# Side-chain replacements in a minibinder for a viral GIY-YIG protein

The target is a GIY-YIG domain-containing protein from Pyramimonas orientalis virus.

Target sequence: MVYYCYVIGNANDRTYNGYTVNLTRRLKQHNGVIQGGAKATRGRGPWEFVLILTSECWDCISVAMQHEWSIKYPTRKRPRPREFNGVLGRLNSFVHVFEHMEKIGCEKIVCYVKEEYLEKMVEIAMPHSFVEVNGLEDIITTL

Starting binder: NPPPGTPAGRERRKLLRIVKRSTKEKIADTRRKIARANGAKKRRLRKLLRIYLRNHRKPVAELAQ

The predicted pose of the binder on its target:
Amino acid sequence: MVYYCYVIGNANDRTYNGYTVNLTRRLKQHNGVIQGGAKATRGRGPWEFVLILTSECWDCISVAMQHEWSIKYPTRKRPRPREFNGVLGRLNSFVHVFEHMEKIGCEKIVCYVKEEYLEKMVEIAMPHSFVEVNGLEDIITTL
Amino acid sequence: NPPPGTPAGRERRKLLRIVKRSTKEKIADTRRKIARANGAKKRRLRKLLRIYLRNHRKPVAELAQ
């Protein structure tokens, strides 16, 4: 079983983050193609993936839920600062997300990001050798 | 940039050394993956390698001055 955390965005620069075991099904839910979306994403599509995180070390759903919370609240406090809203704000917040992952001893994190943000995410992740950054094409072709 | 002799300057130099070492590791790893890859995967890995090489060239020398 592979567990994922993700960030999605829309044309109005709104964002949402979650976790799943099935990226394709979850995106269809957010886009209203099938039942099971979220209140925050309902009626605000189309949604697309911006960033996907996984690790071969993630062995249960509670690990994915832990990291989903960290992505939602990168300063580890509610609410998320407004500077971390929108697509670029969410991406910038990964300075804190990866810093926390390092603090708690995470290994083998693989981050897939939209091509236009690839270099930005490489730079954010560079202090953290346990993080591998790839373009979304690398995971989309395996779905 | 913080002046080199200050606590903030020392922290910046430490961070950049960590980044330089990490970039070196990513270059080596990406080259190994390129050798095993074909087609579109190989092209994407070569793009990633170019990004790492640009970041590696950003100078540690800016810090040492």

All structures and binding effects described here are computer predictions, not laboratory measurements.

## The region around target Asp138

Problem. Arg44, in the binder's second helix, rests against target Glu137 and forms a salt bridge with Asp138. What does R44K do?

Solution. It brings a large predicted loss, so the starting design remains the parent, the best design so far. The mutant has no reliable placement. Lysine keeps the charge, which suggests that arginine's reach or broad guanidinium group matters.

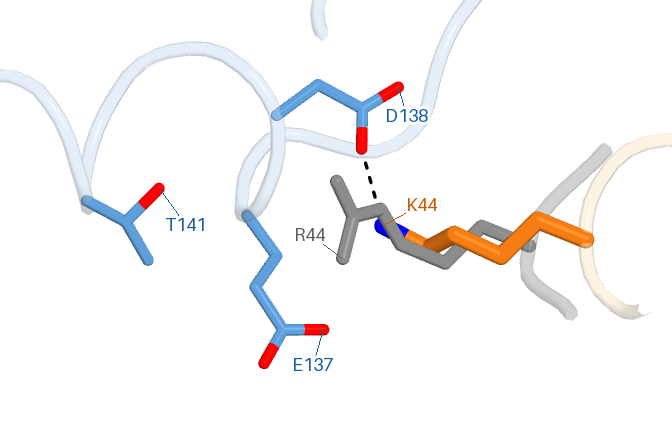
R44K near target Glu137, Asp138 and Thr141, with the old side chain gray, the new one orange and target residues blue. These views use one predicted model apiece and draw its polar contacts as dashes; the text follows the consensus of the predictions, so the two can differ.

Problem. Binder Lys41, in the same helix, grazes target Asp138. How does K41E fare?

Solution. It comes out far behind in the prediction and is dropped. No dependable pose emerges, possibly because the acidic target patch repels glutamate.

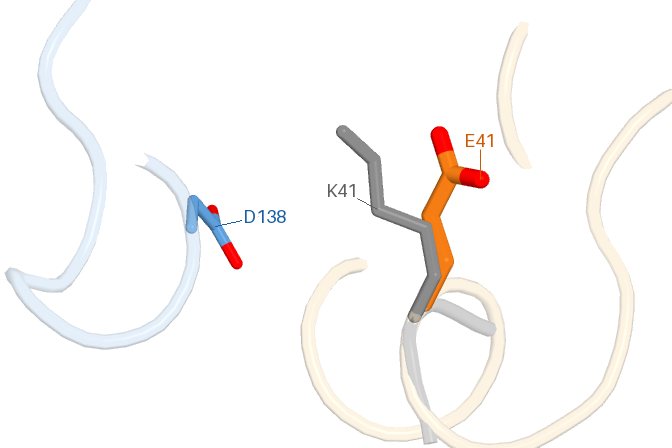
K41E beside target Asp138.

Problem. R44I puts a hydrocarbon side chain where the binder's arginine meets target Glu137 and Asp138. What follows?

Solution. The modelled interface deteriorates sharply, and Arg44 stays. The binder docks differently, with Ile44 against target Val122, Glu123 and Met126. Losing the salt bridge probably removes an anchor for the original orientation.

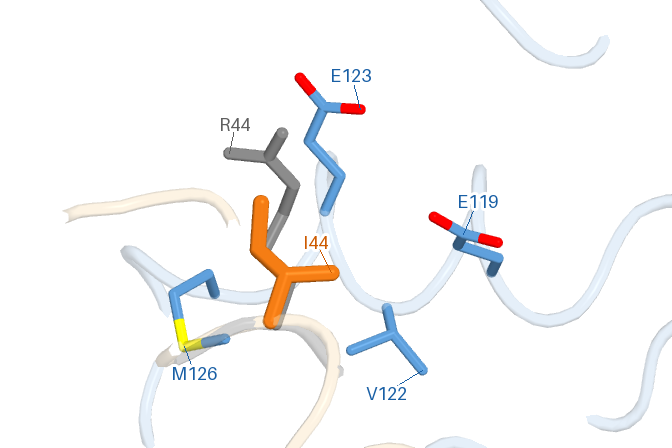
R44I with target Glu119, Val122, Glu123 and Met126, the parent overlaid on the mutant's pose.

## Along the target helix ending at Met126

Problem. Ser22, in the binder's first helix, hydrogen-bonds to the backbone of target Met126. What is the effect of S22P?

Solution. It is predicted to destabilize the complex greatly and is discarded. The binder's position becomes uncertain. Proline cannot donate that hydrogen bond and probably distorts the helix.

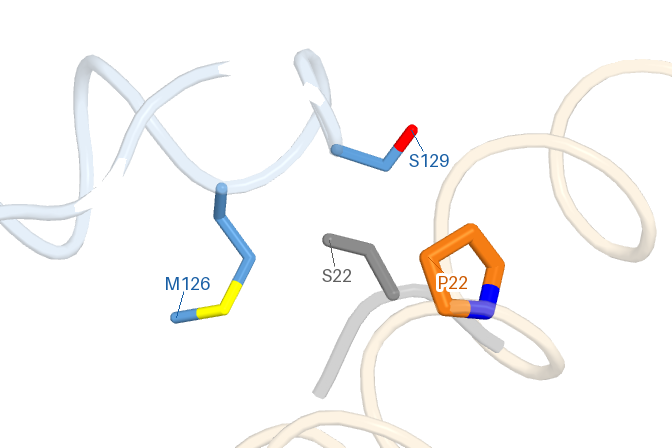
S22P near target Met126 and Ser129.

Problem. Leu48, in the binder's second helix, lightly touches target Leu118, Val122, Val133 and Asn134. How much does L48A matter?

Solution. The predicted loss is large, so leucine is retained. The mutant yields no trustworthy pose. Despite its light contacts, leucine may fill a mostly hydrophobic hollow that alanine leaves empty.

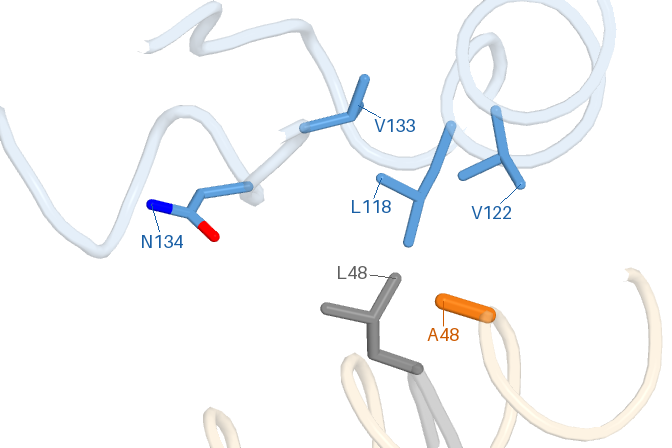
L48A facing target Leu118, Val122, Val133 and Asn134.

Problem. Val19, in the binder's first helix, lies against target Met126 and Pro127. What does V19M change?

Solution. The modelled interface improves, and this mutant becomes the parent. Met19 touches the same pair, while binder Tyr52 loses contact with Met126. Methionine may sit better in a helix than valine, but the contacts do not explain the gain.

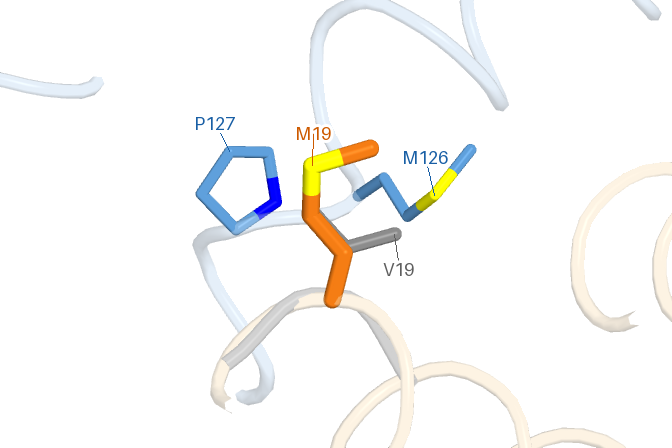
V19M against target Met126 and Pro127.

Problem. Lys47, in the binder's second helix, leans on target Glu115 and forms a salt bridge with it. How does K47Q compare?

Solution. It falls far behind in the prediction and is set aside. No pose is convincing. Neutral glutamine cannot form the salt bridge, though this alone does not establish the cause.

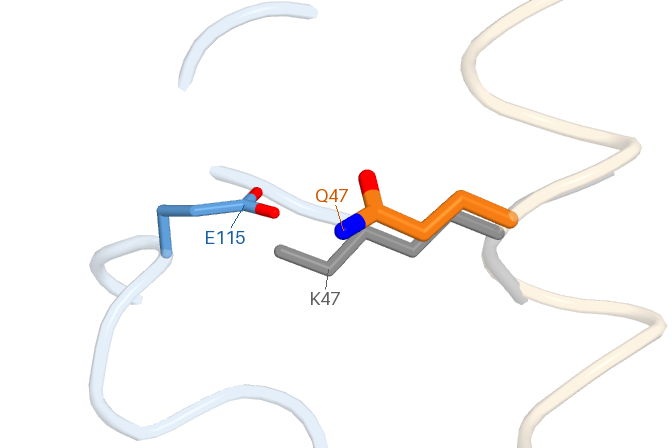
K47Q near target Glu115, the mutant overlaid on the parent's pose.

## The target loop from Pro127 to Ser129

Problem. Leu15, in the binder's first helix, sits against target Pro127. What happens with its isomer, in L15I?

Solution. A large predicted loss leaves the parent unchanged. Ile15 makes no lasting target contact, although binder Tyr52 regains Met126. Isoleucine branches next to the backbone, which may suit this helical position poorly.

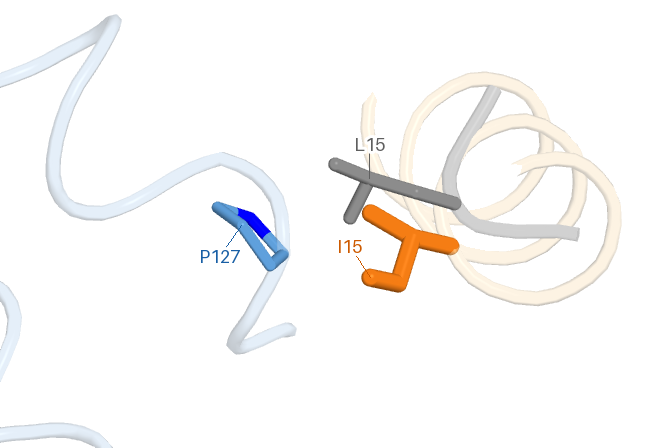
L15I near target Pro127.

Problem. S22N replaces the binder hydroxyl that bonds to target Met126's backbone with an amide. What results?

Solution. This is a predicted gain, and Asn22 joins Met19 in the parent. It hydrogen-bonds to the backbones of both Met126 and Pro127 and touches Ser129, which binder Lys26 stops packing against. The longer polar side chain seems better matched to the exposed backbone here.

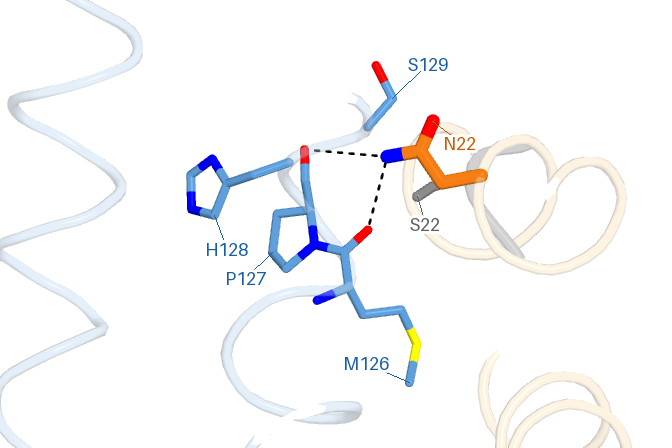
S22N beside target Met126, Pro127, His128 and Ser129.

Problem. Glu25, in the binder's first helix, just brushes target Ser129. Does E25D make a difference?

Solution. The prediction is essentially unchanged, and Glu25 stays. The shorter aspartate has no persistent contact, suggesting that the original one contributes little.

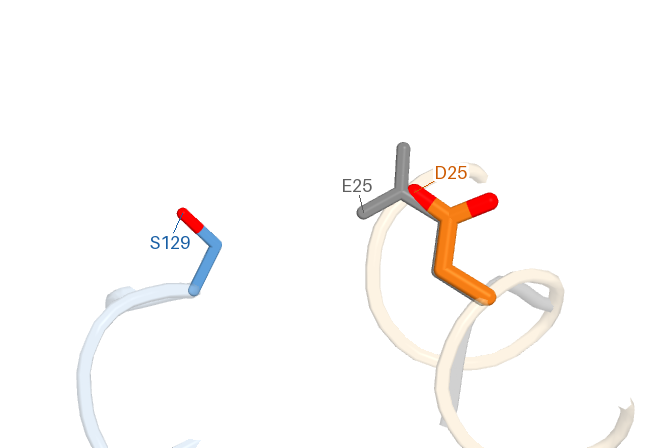
E25D near target Ser129.

Problem. Binder Met19 covers target Met126 and Pro127. Where does M19I land?

Solution. It finishes about level in the prediction, so methionine is kept. Ile19 touches both residues, while binder Asn55 loses contact with Met126. Either hydrophobic shape appears acceptable.

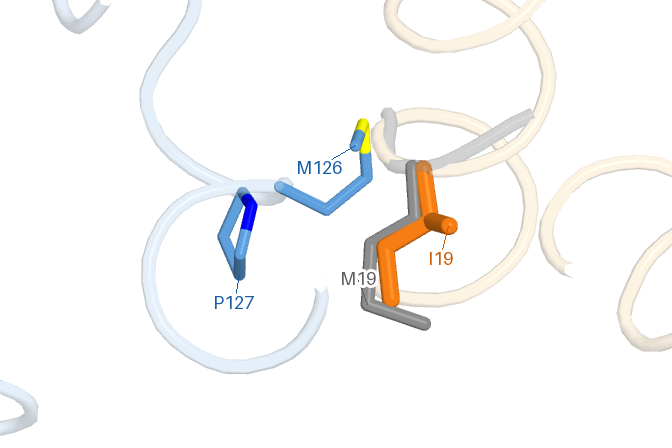
M19I against target Met126 and Pro127.

## Across the face from target Glu115 to Pro127

Problem. Ile51, in the binder's second helix, spans target Leu118, Glu119 and Val122. What does I51A do?

Solution. It is predicted to destabilize the complex and is not adopted. Ala51 reaches only Glu119, so lost hydrophobic packing on Leu118 and Val122 is the likely cost.

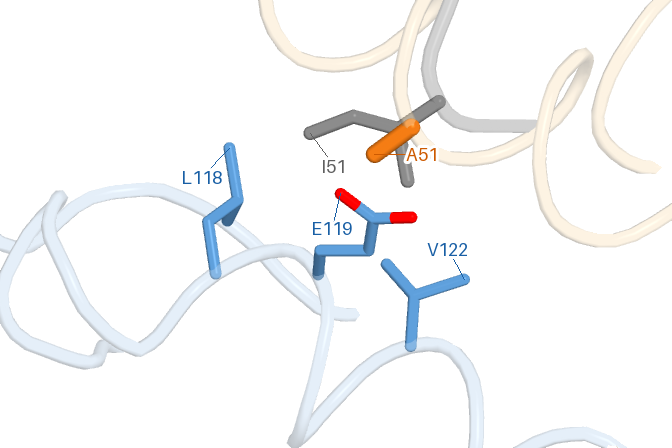
I51A facing target Leu118, Glu119 and Val122.

Problem. L15W puts a large aromatic ring where the binder's leucine meets target Pro127. How does it fare?

Solution. The modelled interface holds roughly steady, and Leu15 remains. Trp15 has no consistent target contact, binder Ile18 leaves Pro127, and Asn22 stops packing on Ser129. Losing position 15's contact therefore seems insufficient to explain the L15I result.

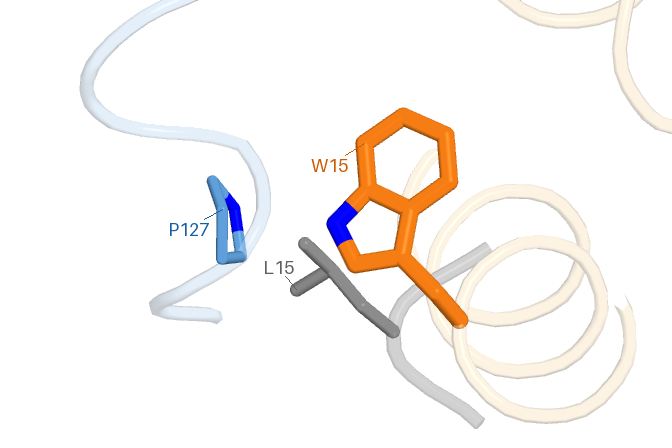
L15W near target Pro127.

Problem. Thr23, in the binder's first helix, presses against target Met126. What is the outcome of T23A?

Solution. The mutant comes out ahead in the prediction and becomes the parent, carrying Met19, Asn22 and Ala23. Alanine only skims Met126. It may relieve crowding or stabilize the helix, since it favors helices more than threonine does.

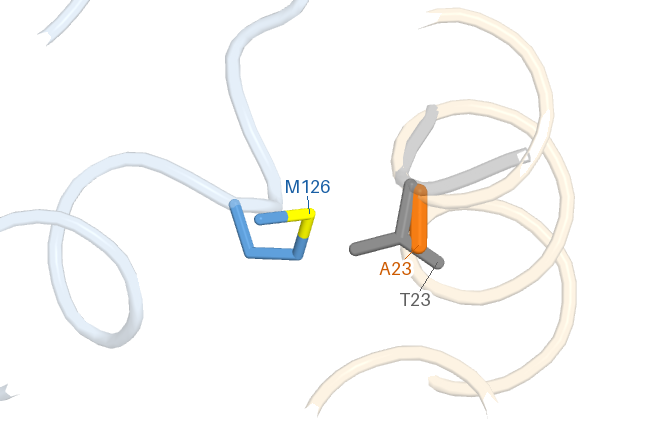
T23A beside target Met126.

Problem. Binder Asn22 bonds to the backbones of target Met126 and Pro127 and touches Ser129. What does the similarly sized replacement N22L do?

Solution. The modelled interface deteriorates severely, so Asn22 stays. The binder shifts, Leu22 hardly reaches Met126, and binder Leu15, Ile18 and Met19 all lose Pro127. Hydrogen bonds from position 22 probably hold this helix in place.

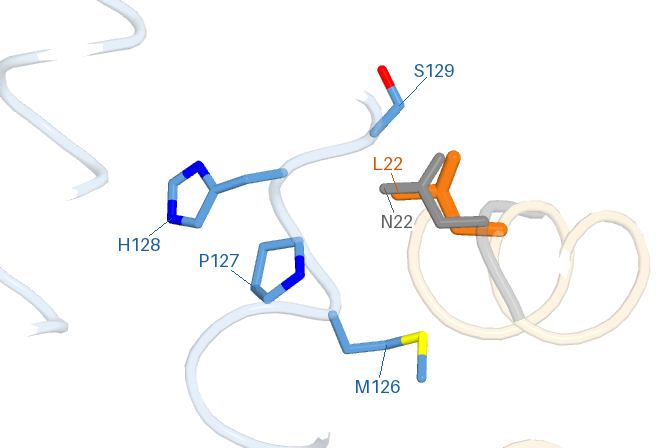
N22L near target Met126, Pro127, His128 and Ser129.

Problem. Binder Lys47 pairs with target Glu115. How does K47I compare?

Solution. There is no clear predicted change, and lysine is retained. Ile47 only grazes Glu115 and Leu118. The salt bridge thus appears dispensable, and the contacts leave unexplained why glutamine fares so differently.

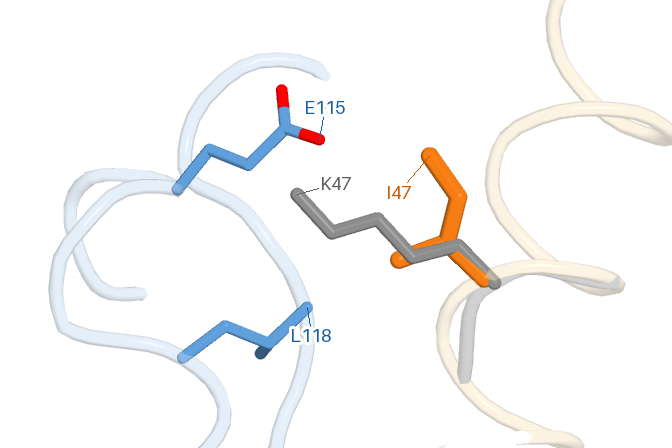
K47I near target Glu115 and Leu118.

Problem. M19N makes the binder side chain over target Met126 and Pro127 shorter and polar. What follows?

Solution. The prediction roughly ties with the parent, which keeps Met19. Asn19 touches Met126 but not Pro127, so neither that second contact nor a hydrophobic side chain seems essential here.

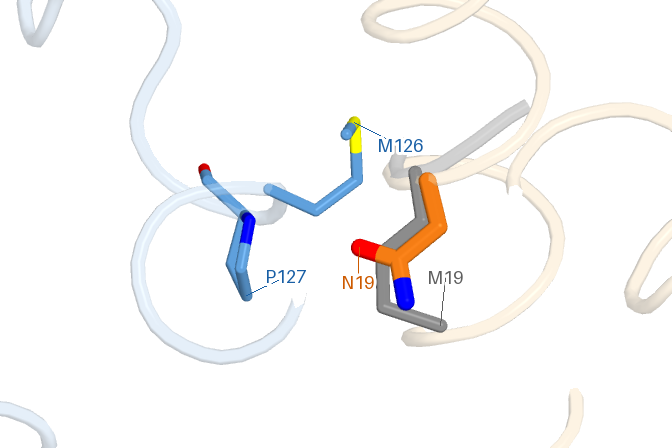
M19N near target Met126 and Pro127.

## The whole interface

The best design combines V19M, S22N and T23A. It comes out far ahead of the start in the prediction, with a confidently modelled interface.

Final binder: NPPPGTPAGRERRKLLRIMKRNAKEKIADTRRKIARANGAKKRRLRKLLRIYLRNHRKPVAELAQ

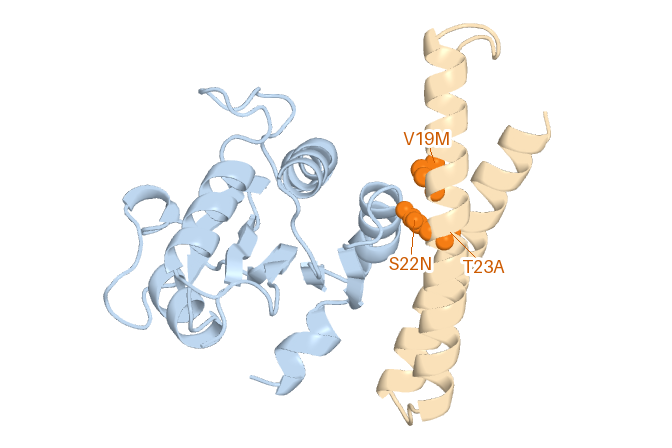
The final complex, with the target pale blue, the binder pale orange and side chains that differ from the start shown as orange spheres.

On the binder's first helix, the predictions favor a hydrogen-bonding side chain at 22, with asparagine the best tried, and a small alanine at 23. Leu15, Ile18 and Met19 cover target Pro127, and position 19 also accepts isoleucine or asparagine. Binder Lys26 bonds to the backbones of target Ser129 and Val131, and Lys33 pairs with Glu132, though neither is tested by replacement.

On the second helix, the predictions favor substantial hydrophobic side chains at 48 and 51, facing target Leu118 and Val122, and arginine specifically at 44, facing Asp138. Binder Lys47 pairs with Glu115 but can give way to isoleucine. Among the untested binder positions, Tyr52 and Asn55 lie against target Met126, while Arg54 and Lys58 form salt bridges with Glu119 and Glu123.

The predictions disfavor isoleucine at binder position 15, proline or leucine at 22, glutamate at 41, lysine or isoleucine at 44, glutamine at 47, and alanine at 48 or 51.